Reading a nanobody interface, change by change

A glutamate on a strand is the most distinctive residue of this site, a charge sitting between hydrophobic neighbours, with a helix nearby. It belongs to the target, a ubiquitin-like domain-containing protein from an unclassified Paenibacillus. The binder is a nanobody. The structures are models, and each effect on binding comes from computation, not experiment.

Target sequence: MQSAIITFIINSGQTETVQDLEISLGITLKQLLVLLQTAYLLPEQHQFKCEFSATGEEWNSLEDGEMLSNVIFGDGSLIRIILI

Starting nanobody: QVQLVESGGGSVQAGGSLRLSCAASGYTFNIFLYAWFRQAPGKGDERVAVIFRDTGETNYADSVKGRFTISQDNAKNTVYLQMNSLKPEDTALYYCASLTLISSGTLGANWGQGTQVTVSS

Co-folded model of the target and the binder:
């Protein structure tokens, strides 16, 4: 029942891509990241710095073990992935 | 929009086999890949196998190559994981995931709740 549309921002230092996702929130960030790697939307051989913002104005670190339902309560949140 | 329900888990002795099923329901014709994942205590999540729906392309974790086979029956909207030569280290909660192309350029990502596999020495 719990799902949300989020904006997923991937920053490689050279490019920035934006992908909207409608996701089931009963999963961790890591589960989402691995699924996106499976679909070739994220590279498999990088470390990631992950950040969360409810509005796009303030950004906080997000650990990949975090359950998404603990931080996302509705549509419009953003997750930013910075490739290191 | 897509619901995924796993079945077929259970307990088995090392060297045994199990076949897992993942039944998809809802708006299933736009699914473009299925994947099996597992979560073991202390090990985090591991991608086990993937199948791309239209091409049939598959990919496997090195730890399961030659032992596990992913397959699909699109008439039943079901994906399978055949697990042979099971080892105690295969003990995990196995869950399936899907990615769907929604017509606005948005992707739908869905996960099942999983089915437990326990392999005894």
């Amino acid at each position: 029942m719990q799902s949300a549309i989020i904006t997923f921002i991937i920053n490689s230092g050279q490019t920035e891509t934006v992908q909207d996702l409608e996701i089931s929130l009963g999963i961790t960030l890591k589960q989402l990241l691995v699924l996106l790697q499976t679909a070739y939307l994220l590279p498999e051989q990088h470390q990631f710095k992950c950040e969360f913002s409810a509005t796009g104005e303030e950004w906080n670190s997000l650990e990949d073990g975090e359950m998404l339902s603990n931080v996302i309560f509705g549509d419009g949140s953003l997750i930013r992935i910075i490739l290191i | 929009q897509v619901q995924l329900v796993e079945s077929g888990g259970g307990s088995v002795q090392a060297g045994g086999s199990l076949r897992l099923s993942c039944a998809a329901s809802g708006y299933t014709f736009n699914i473009f890949l299925y994947a099996w994942f597992r979560q073991a205590p202390g090990k985090g999540d591991e991608r086990v196998a993937v199948i791309f729906r239209d091409t049939g392309e598959t990919n496997y974790a090195d730890s399961v190559k030659g032992r596990f086979t992913i397959s699909q029956d699109n008439a039943k909207n079901t994906v399978y994981l055949q697990m042979n030569s099971l080892k105690p280290e295969d003990t995990a909660l196995y869950y399936c995931a899907s990615l769907t192309l929604i017509s606005s350029g948005t992707l739908g990502a869905n996960w099942g709740q999983g089915t437990q596999v326990t392999v005894s020495s």

Numbering runs sequentially along each chain, not by an antibody scheme. At the start, the binder's CDR3 pairs backbone to backbone with the strand around that glutamate, target E22, while its framework and all three CDRs meet the helix spanning target Q31 to A39. Changes always refer to the binder. Each design is built on and compared with the incumbent, the best design so far.

Q: Is F32->V/S98->F/L99->W/G105->N predicted to match, exceed or fall short of the starting design's binding?

A: It falls far short, with no reliable docking. In the incumbent, F32 of CDR1 grazes target A39. In CDR3, S98 and L99 lie by target L35, and G105 hydrogen-bonds through its backbone to target Q19. Large aromatics may crowd the helix, but no change is tested alone.

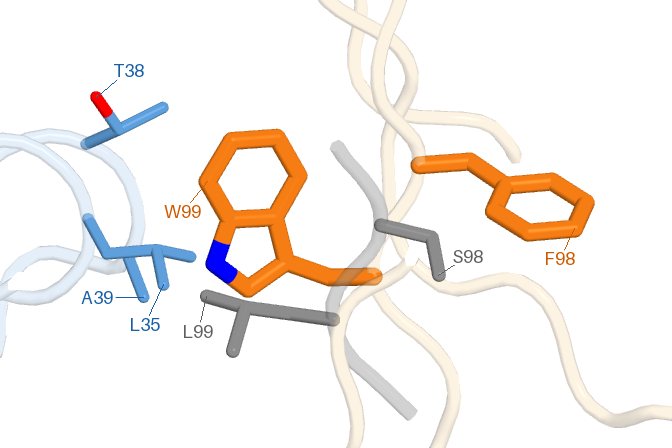
L99->W and S98->F by target L35, T38 and A39, with old side chains gray, new ones orange and target residues blue. Throughout, dashed lines are the polar contacts of just the one model drawn; the text follows the consensus of the predictions, so the two can differ.

Q: Does F32->Q/E57->D/T106->G/A109->R enhance predicted binding?

A: No, it reduces it greatly, leaving the placement uncertain. F32 and CDR2's E57 are peripheral, but in CDR3, T106 rests on target D20 and A109 pairs with the backbone of target E22 and S24. Glycine may loosen this pairing, and arginine may not fit.

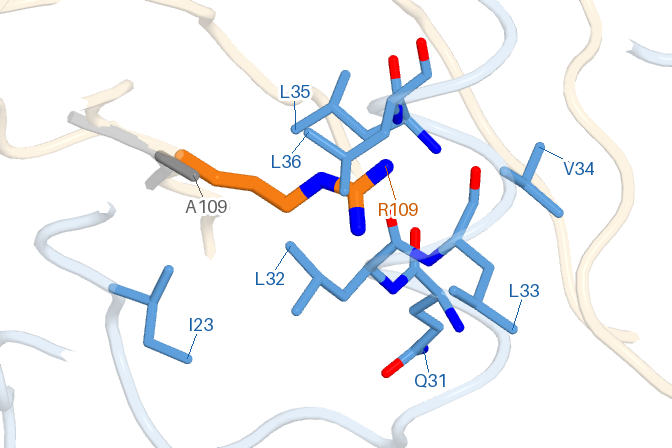
A109->R, laid onto the earlier design's pose, near target I23, L32, L35 and L36.

Q: Which way does S98->D/I102->F/G108->Y shift predicted affinity?

A: Steeply downward, and no dependable complex emerges. In the incumbent's CDR3, I102 leans on target E22, G108 brushes it, and S98 skims target L35. Aspartate beside a leucine, or a ring replacing a flexible glycine, could be costly.

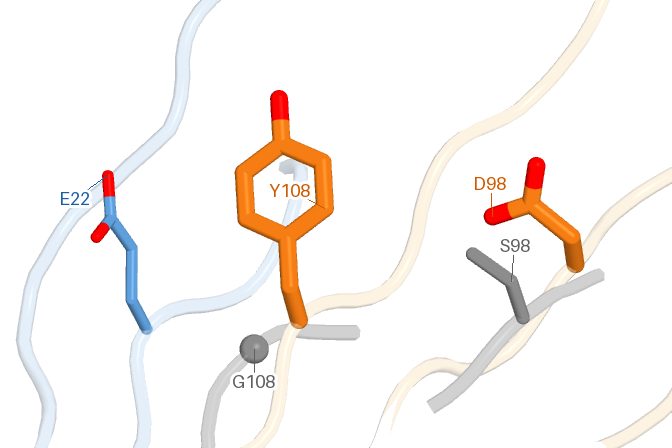
G108->Y and S98->D, with target E22.

Q: Could V50->Q/T106->H/L107->Q boost binding?

A: No, binding is expected to fall sharply, and the model cannot settle on a pose. CDR2's V50 normally meets target T38, T106 meets target D20, and CDR3's L107 covers target Q19 and L21. The glutamines plausibly spoil contacts that suit nonpolar side chains.

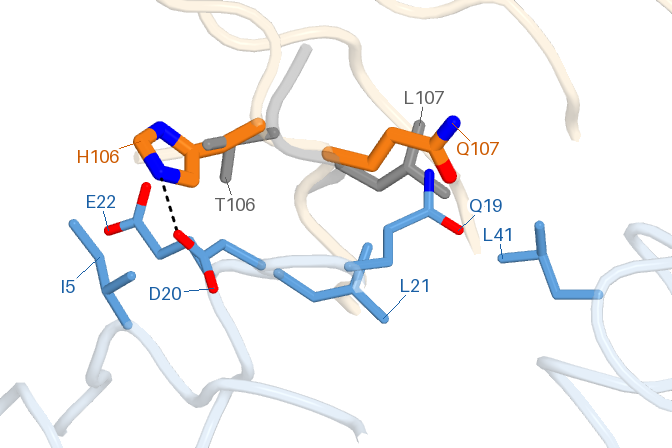
L107->Q and T106->H by target Q19 to E22 and L41.

Q: Might F52->Y make this a weaker binder?

A: Not weaker, just about equivalent in the prediction. This CDR2 ring stays against target Y40, its new hydroxyl hydrogen-bonds to the backbone of target T38, and binder L107 now reaches target L41. The bond may only repay the cost of shedding water. The incumbent stays.

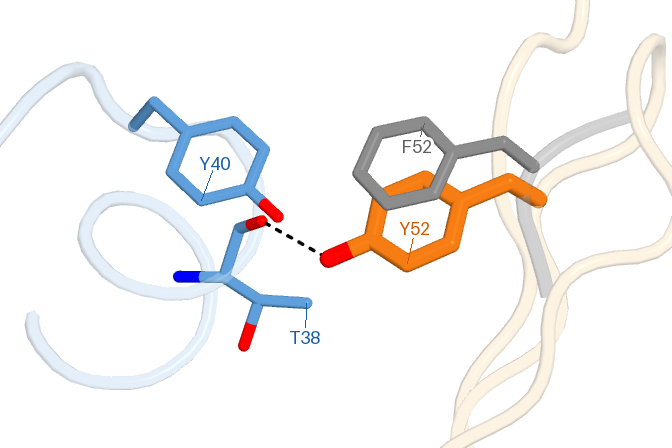
F52->Y beside target T38 and Y40.

Q: Is it correct that L33->A/T106->P/G108->Q outperforms the incumbent?

A: No, it is predicted to underperform badly, with no trustworthy binding mode. Alanine shortens the CDR1 side chain that covers target A39. Proline and glutamine flank binder L107, whose backbone pairs with target D20 and E22, and may distort that stretch.

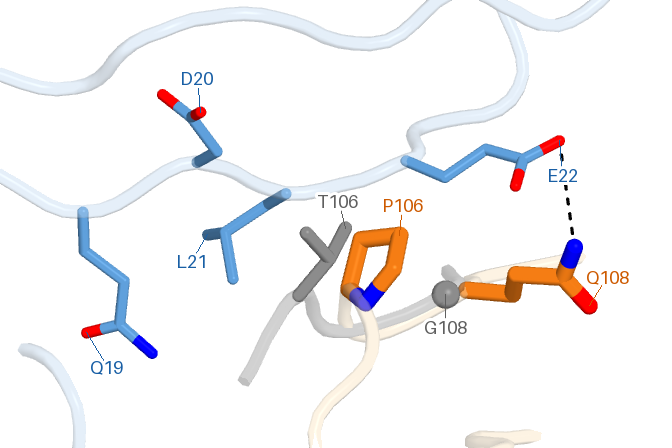
T106->P and G108->Q along target Q19 to E22.

Q: Does L33->K/A35->P/G108->A retain, exceed or fall short of the incumbent's predicted binding?

A: It falls far short and cannot be placed with confidence. Lysine puts a charge where leucine meets target A39, and proline may disturb the fold at the end of CDR1, near target L35. The glycine beside target E22 is lost too.

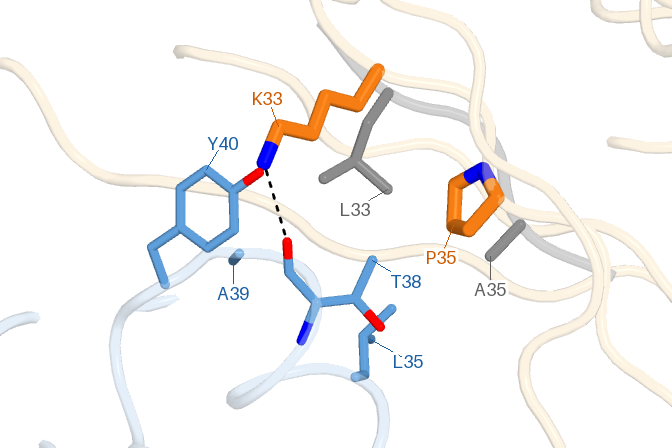
L33->K and A35->P near target L35, T38, A39 and Y40.

Q: Does L107->I enhance binding?

A: Yes, predicted binding improves, and this becomes the incumbent. Isoleucine keeps the side-chain contacts with target Q19 and L21 and the backbone bonds to target D20 and E22, and adds target L41. Its branched shape probably suits both the strand and the hydrophobic patch. Reaching L41 may not be the whole reason, since the F52->Y design does so without gain.

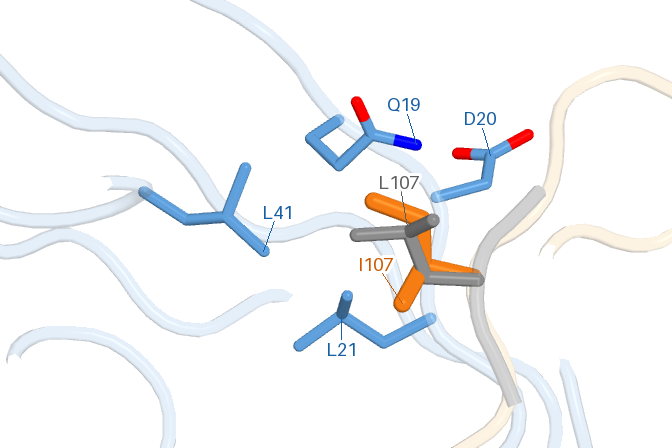
L107->I among target Q19, D20, L21 and L41.

Q: In which direction does V50->I/F52->L/A97->G/I107->L move affinity?

A: Far downward in the model, which finds no convincing complex. The design enlarges the side chain on target T38, removes the ring against target Y40, strips CDR3's methyl from target L35 and restores L107. That leucine docks in the starting design, so the other changes are likelier to explain the lost pose.

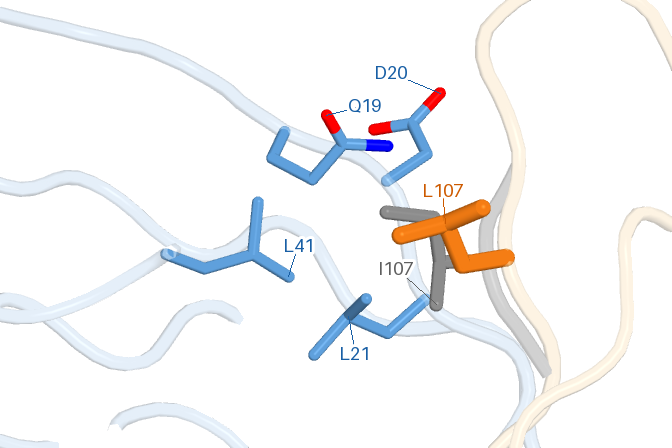
I107->L by target Q19, D20, L21 and L41.

Q: Could T106->I boost binding?

A: No, binding is expected to stay about level, and the incumbent stands. Either side chain lies along target D20, L21 and E22. Both branch close to the backbone, a shape strands favor, so threonine's hydroxyl seems dispensable.

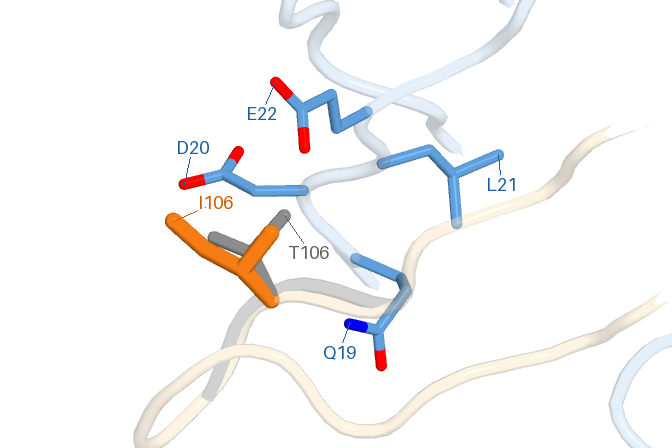
T106->I along target Q19 to E22.

Q: Would L99->V/T106->I/N110->Y make the binder weaker?

A: Not weaker but stronger, as predicted, and all three changes carry forward. V99 keeps target L35 and adds A39, while I106 keeps threonine's contacts. CDR3's Y110 trades asparagine's hydrogen bond to target S24 for one to E22, and also lies against that glutamate. Binder F32 settles onto target A39, and framework W111 gains a backbone bond to target S24. Since T106->I alone is neutral, the gain presumably involves V99, Y110 or both.

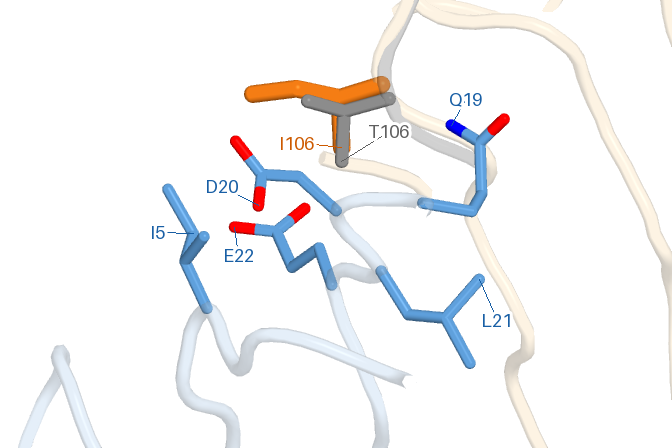
T106->I near target I5 and Q19 to E22.

Q: Is it right to say that L33->S/S98->F/G108->N outperforms the incumbent?

A: No, its predicted binding is far poorer, with no credible docking. Serine removes leucine's cover of target T38 and A39, while larger side chains replace small ones beside target L35 and E22. Either lost packing or crowding could be responsible.

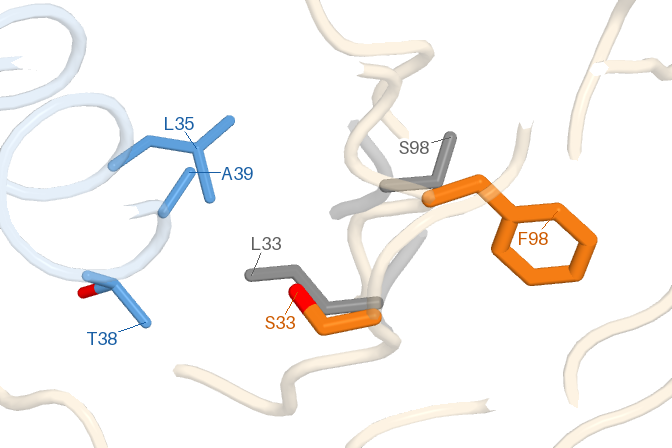
L33->S and S98->F, laid onto the earlier design's pose, near target L35, T38 and A39.

Q: On this incumbent, does F52->Y retain, exceed or fall short of the predicted binding?

A: It roughly retains it and is not adopted. Tyrosine preserves the ring contact with target Y40 and hydrogen-bonds to both that residue and the backbone of target T38. Again, extra polar bonds bring no evident reward.

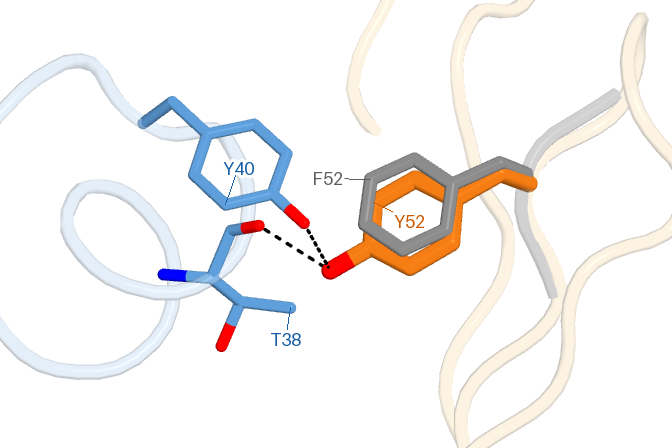
F52->Y with target T38 and Y40.

Q: Does A97->V/I102->K/Y110->E enhance binding?

A: No, it greatly reduces predicted binding. V97 still meets target L35, and K102 turns a glancing contact with target E22 into a salt bridge. But E110 loses tyrosine's hold on E22, perhaps through charge repulsion, and only grazes target S3. Binder F32 and V99 leave target A39, and W111 loses its backbone bond to target S24.

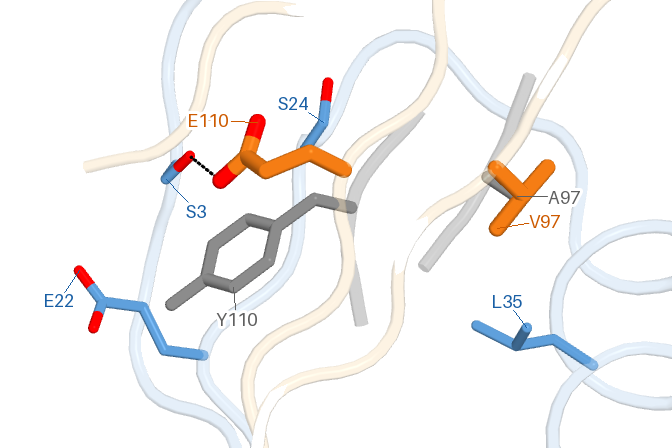
Y110->E and A97->V with target S3, E22, S24 and L35.

Q: Which way does S98->Y/I107->V/G108->R shift affinity?

A: Sharply downward, by prediction. Y98 still only skims target L35, V107 keeps isoleucine's partners, R108 forms a salt bridge with target E22, and binder Y110 gains target S3. These contacts do not explain the drop; loop strain or valine's smaller volume might.

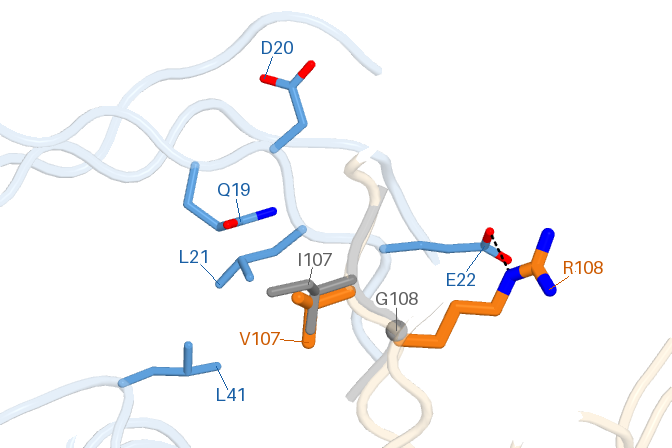
I107->V and G108->R by target Q19 to E22 and L41.

Q: Could F32->L/F52->Y/I102->S/G105->A boost binding?

A: Yes, binding is predicted to rise, and this design becomes the incumbent. L32 and S102 give up their predecessors' contacts with target A39 and E22, respectively. Y52 stays on target Y40 and adds its bond to the backbone of T38, while A105 keeps the backbone bond to target Q19. With F52->Y neutral alone, the contacts offer no clear explanation; alanine might steady CDR3.

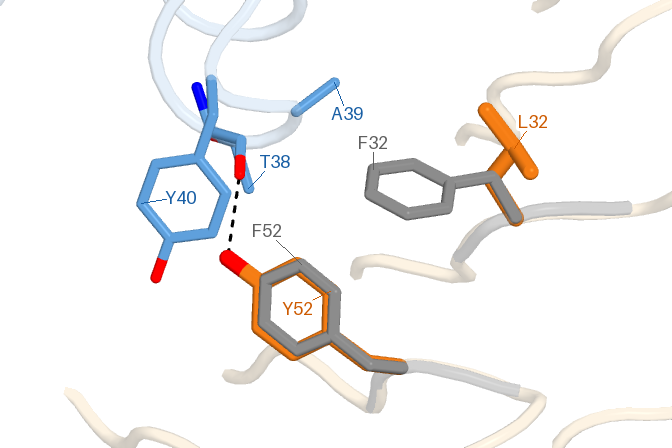
F52->Y and F32->L near target T38, A39 and Y40.

Q: Might L33->F/A109->I/Y110->H weaken the binder?

A: Yes, it is predicted to be much weaker. F33 adds target L35 to leucine's contacts, and I109 keeps its backbone pairing while reaching target I23, L35 and L36. H110 touches target E22 without tyrosine's hydrogen bond. Binder F37 gains target L35, but V99 loses it, R47 stops resting on target T38, and A105 loses its bond to target Q19. The added bulk may push neighbours out of place.

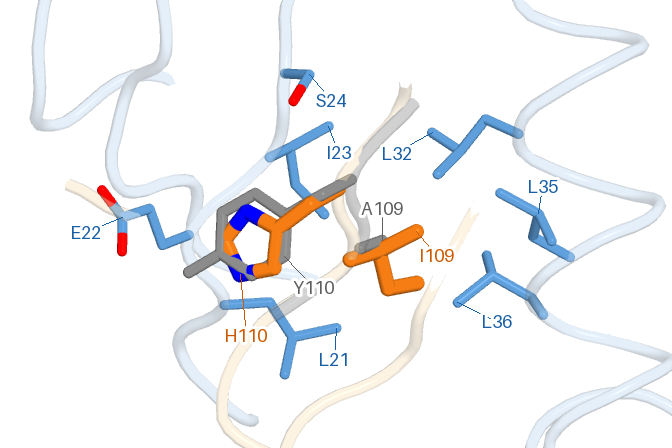
A109->I and Y110->H among target L21 to S24, L32, L35 and L36.

Q: Is it correct that V50->N/A105->L/G108->S outperforms the incumbent?

A: No, it underperforms by a wide predicted margin. N50 stays on target T38, S108 gains a hydrogen bond to target E22, and binder F37, R47 and Y52 add contacts along the helix and at target Y40. However, L105 loses the backbone bond to target Q19, and I106 lifts off target D20 and L21. That end of CDR3 appears to peel away.

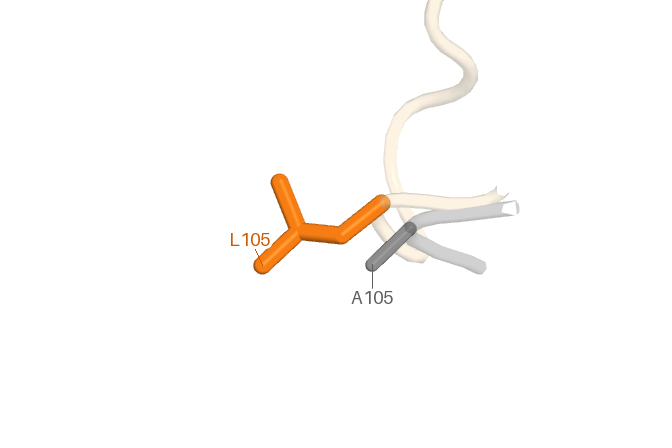
A105->L, with no target residue close enough to be drawn.

Q: Does Y52->L/A97->M/I106->L retain, exceed or fall short of the incumbent's binding?

A: It falls far short in the prediction, with no reliable pose. Leucine removes the ring and hydroxyl that engage target Y40 and T38, methionine may crowd target L35, and L106 loses the strand-friendly branching beside target D20 and L21.

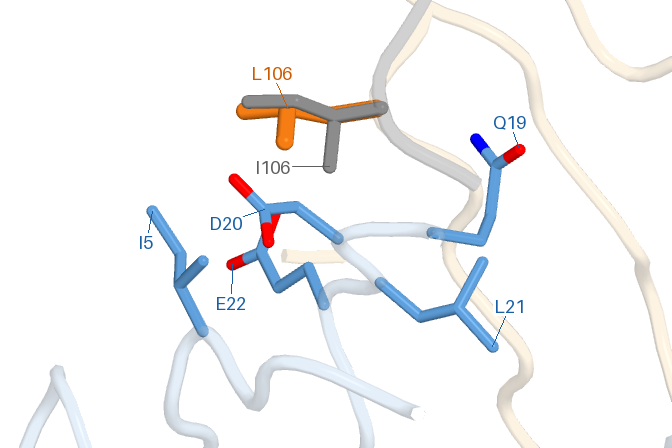
I106->L near target I5 and Q19 to E22.

The best design overall combines L107->I, L99->V/T106->I/N110->Y and F32->L/F52->Y/I102->S/G105->A. Its interface is confidently modelled, and its predicted binding is far better than the start's.

Final nanobody: QVQLVESGGGSVQAGGSLRLSCAASGYTFNILLYAWFRQAPGKGDERVAVIYRDTGETNYADSVKGRFTISQDNAKNTVYLQMNSLKPEDTALYYCASVTLSSSAIIGAYWGQGTQVTVSS

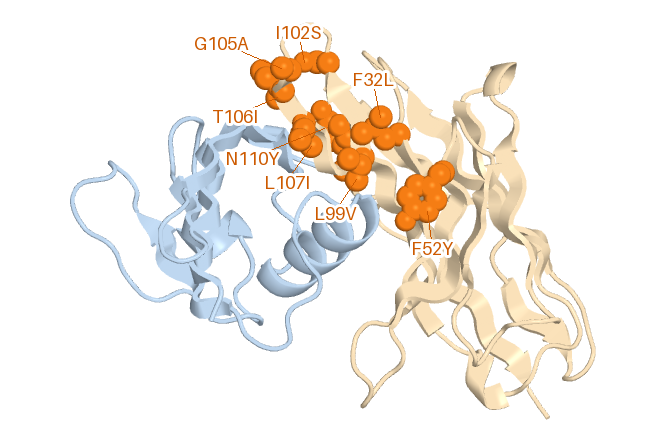
The final complex, with the target pale blue, the binder pale orange and side chains that differ from the start as orange spheres.

Along the target's strand, the predictions favor a CDR3 whose backbone bonds run from target Q19 to S24. On the binder, that means a small residue at 105, threonine or isoleucine at 106, glycine at 108 and alanine at 109. Isoleucine at 107, against target L21 and L41, is the only improvement shown in isolation. Tyrosine at 110 appears to suit target E22.

Along the helix, they favor modest nonpolar side chains, binder L33, V50, A97 and V99, over target L35, T38 and A39, with phenylalanine or tyrosine at 52 against target Y40. Binder framework residues F37, R47, Y95 and W111 complete the interface but are never varied.

The predictions disfavor designs that replace binder L33, V50, A97, S98 or G108, enlarge A109, or remove the ring at 52, though these changes always come in groups and none can be blamed alone. Neither salt bridge to target E22 rescues its design, so close fit and intact strand pairing look like better guides than added charge.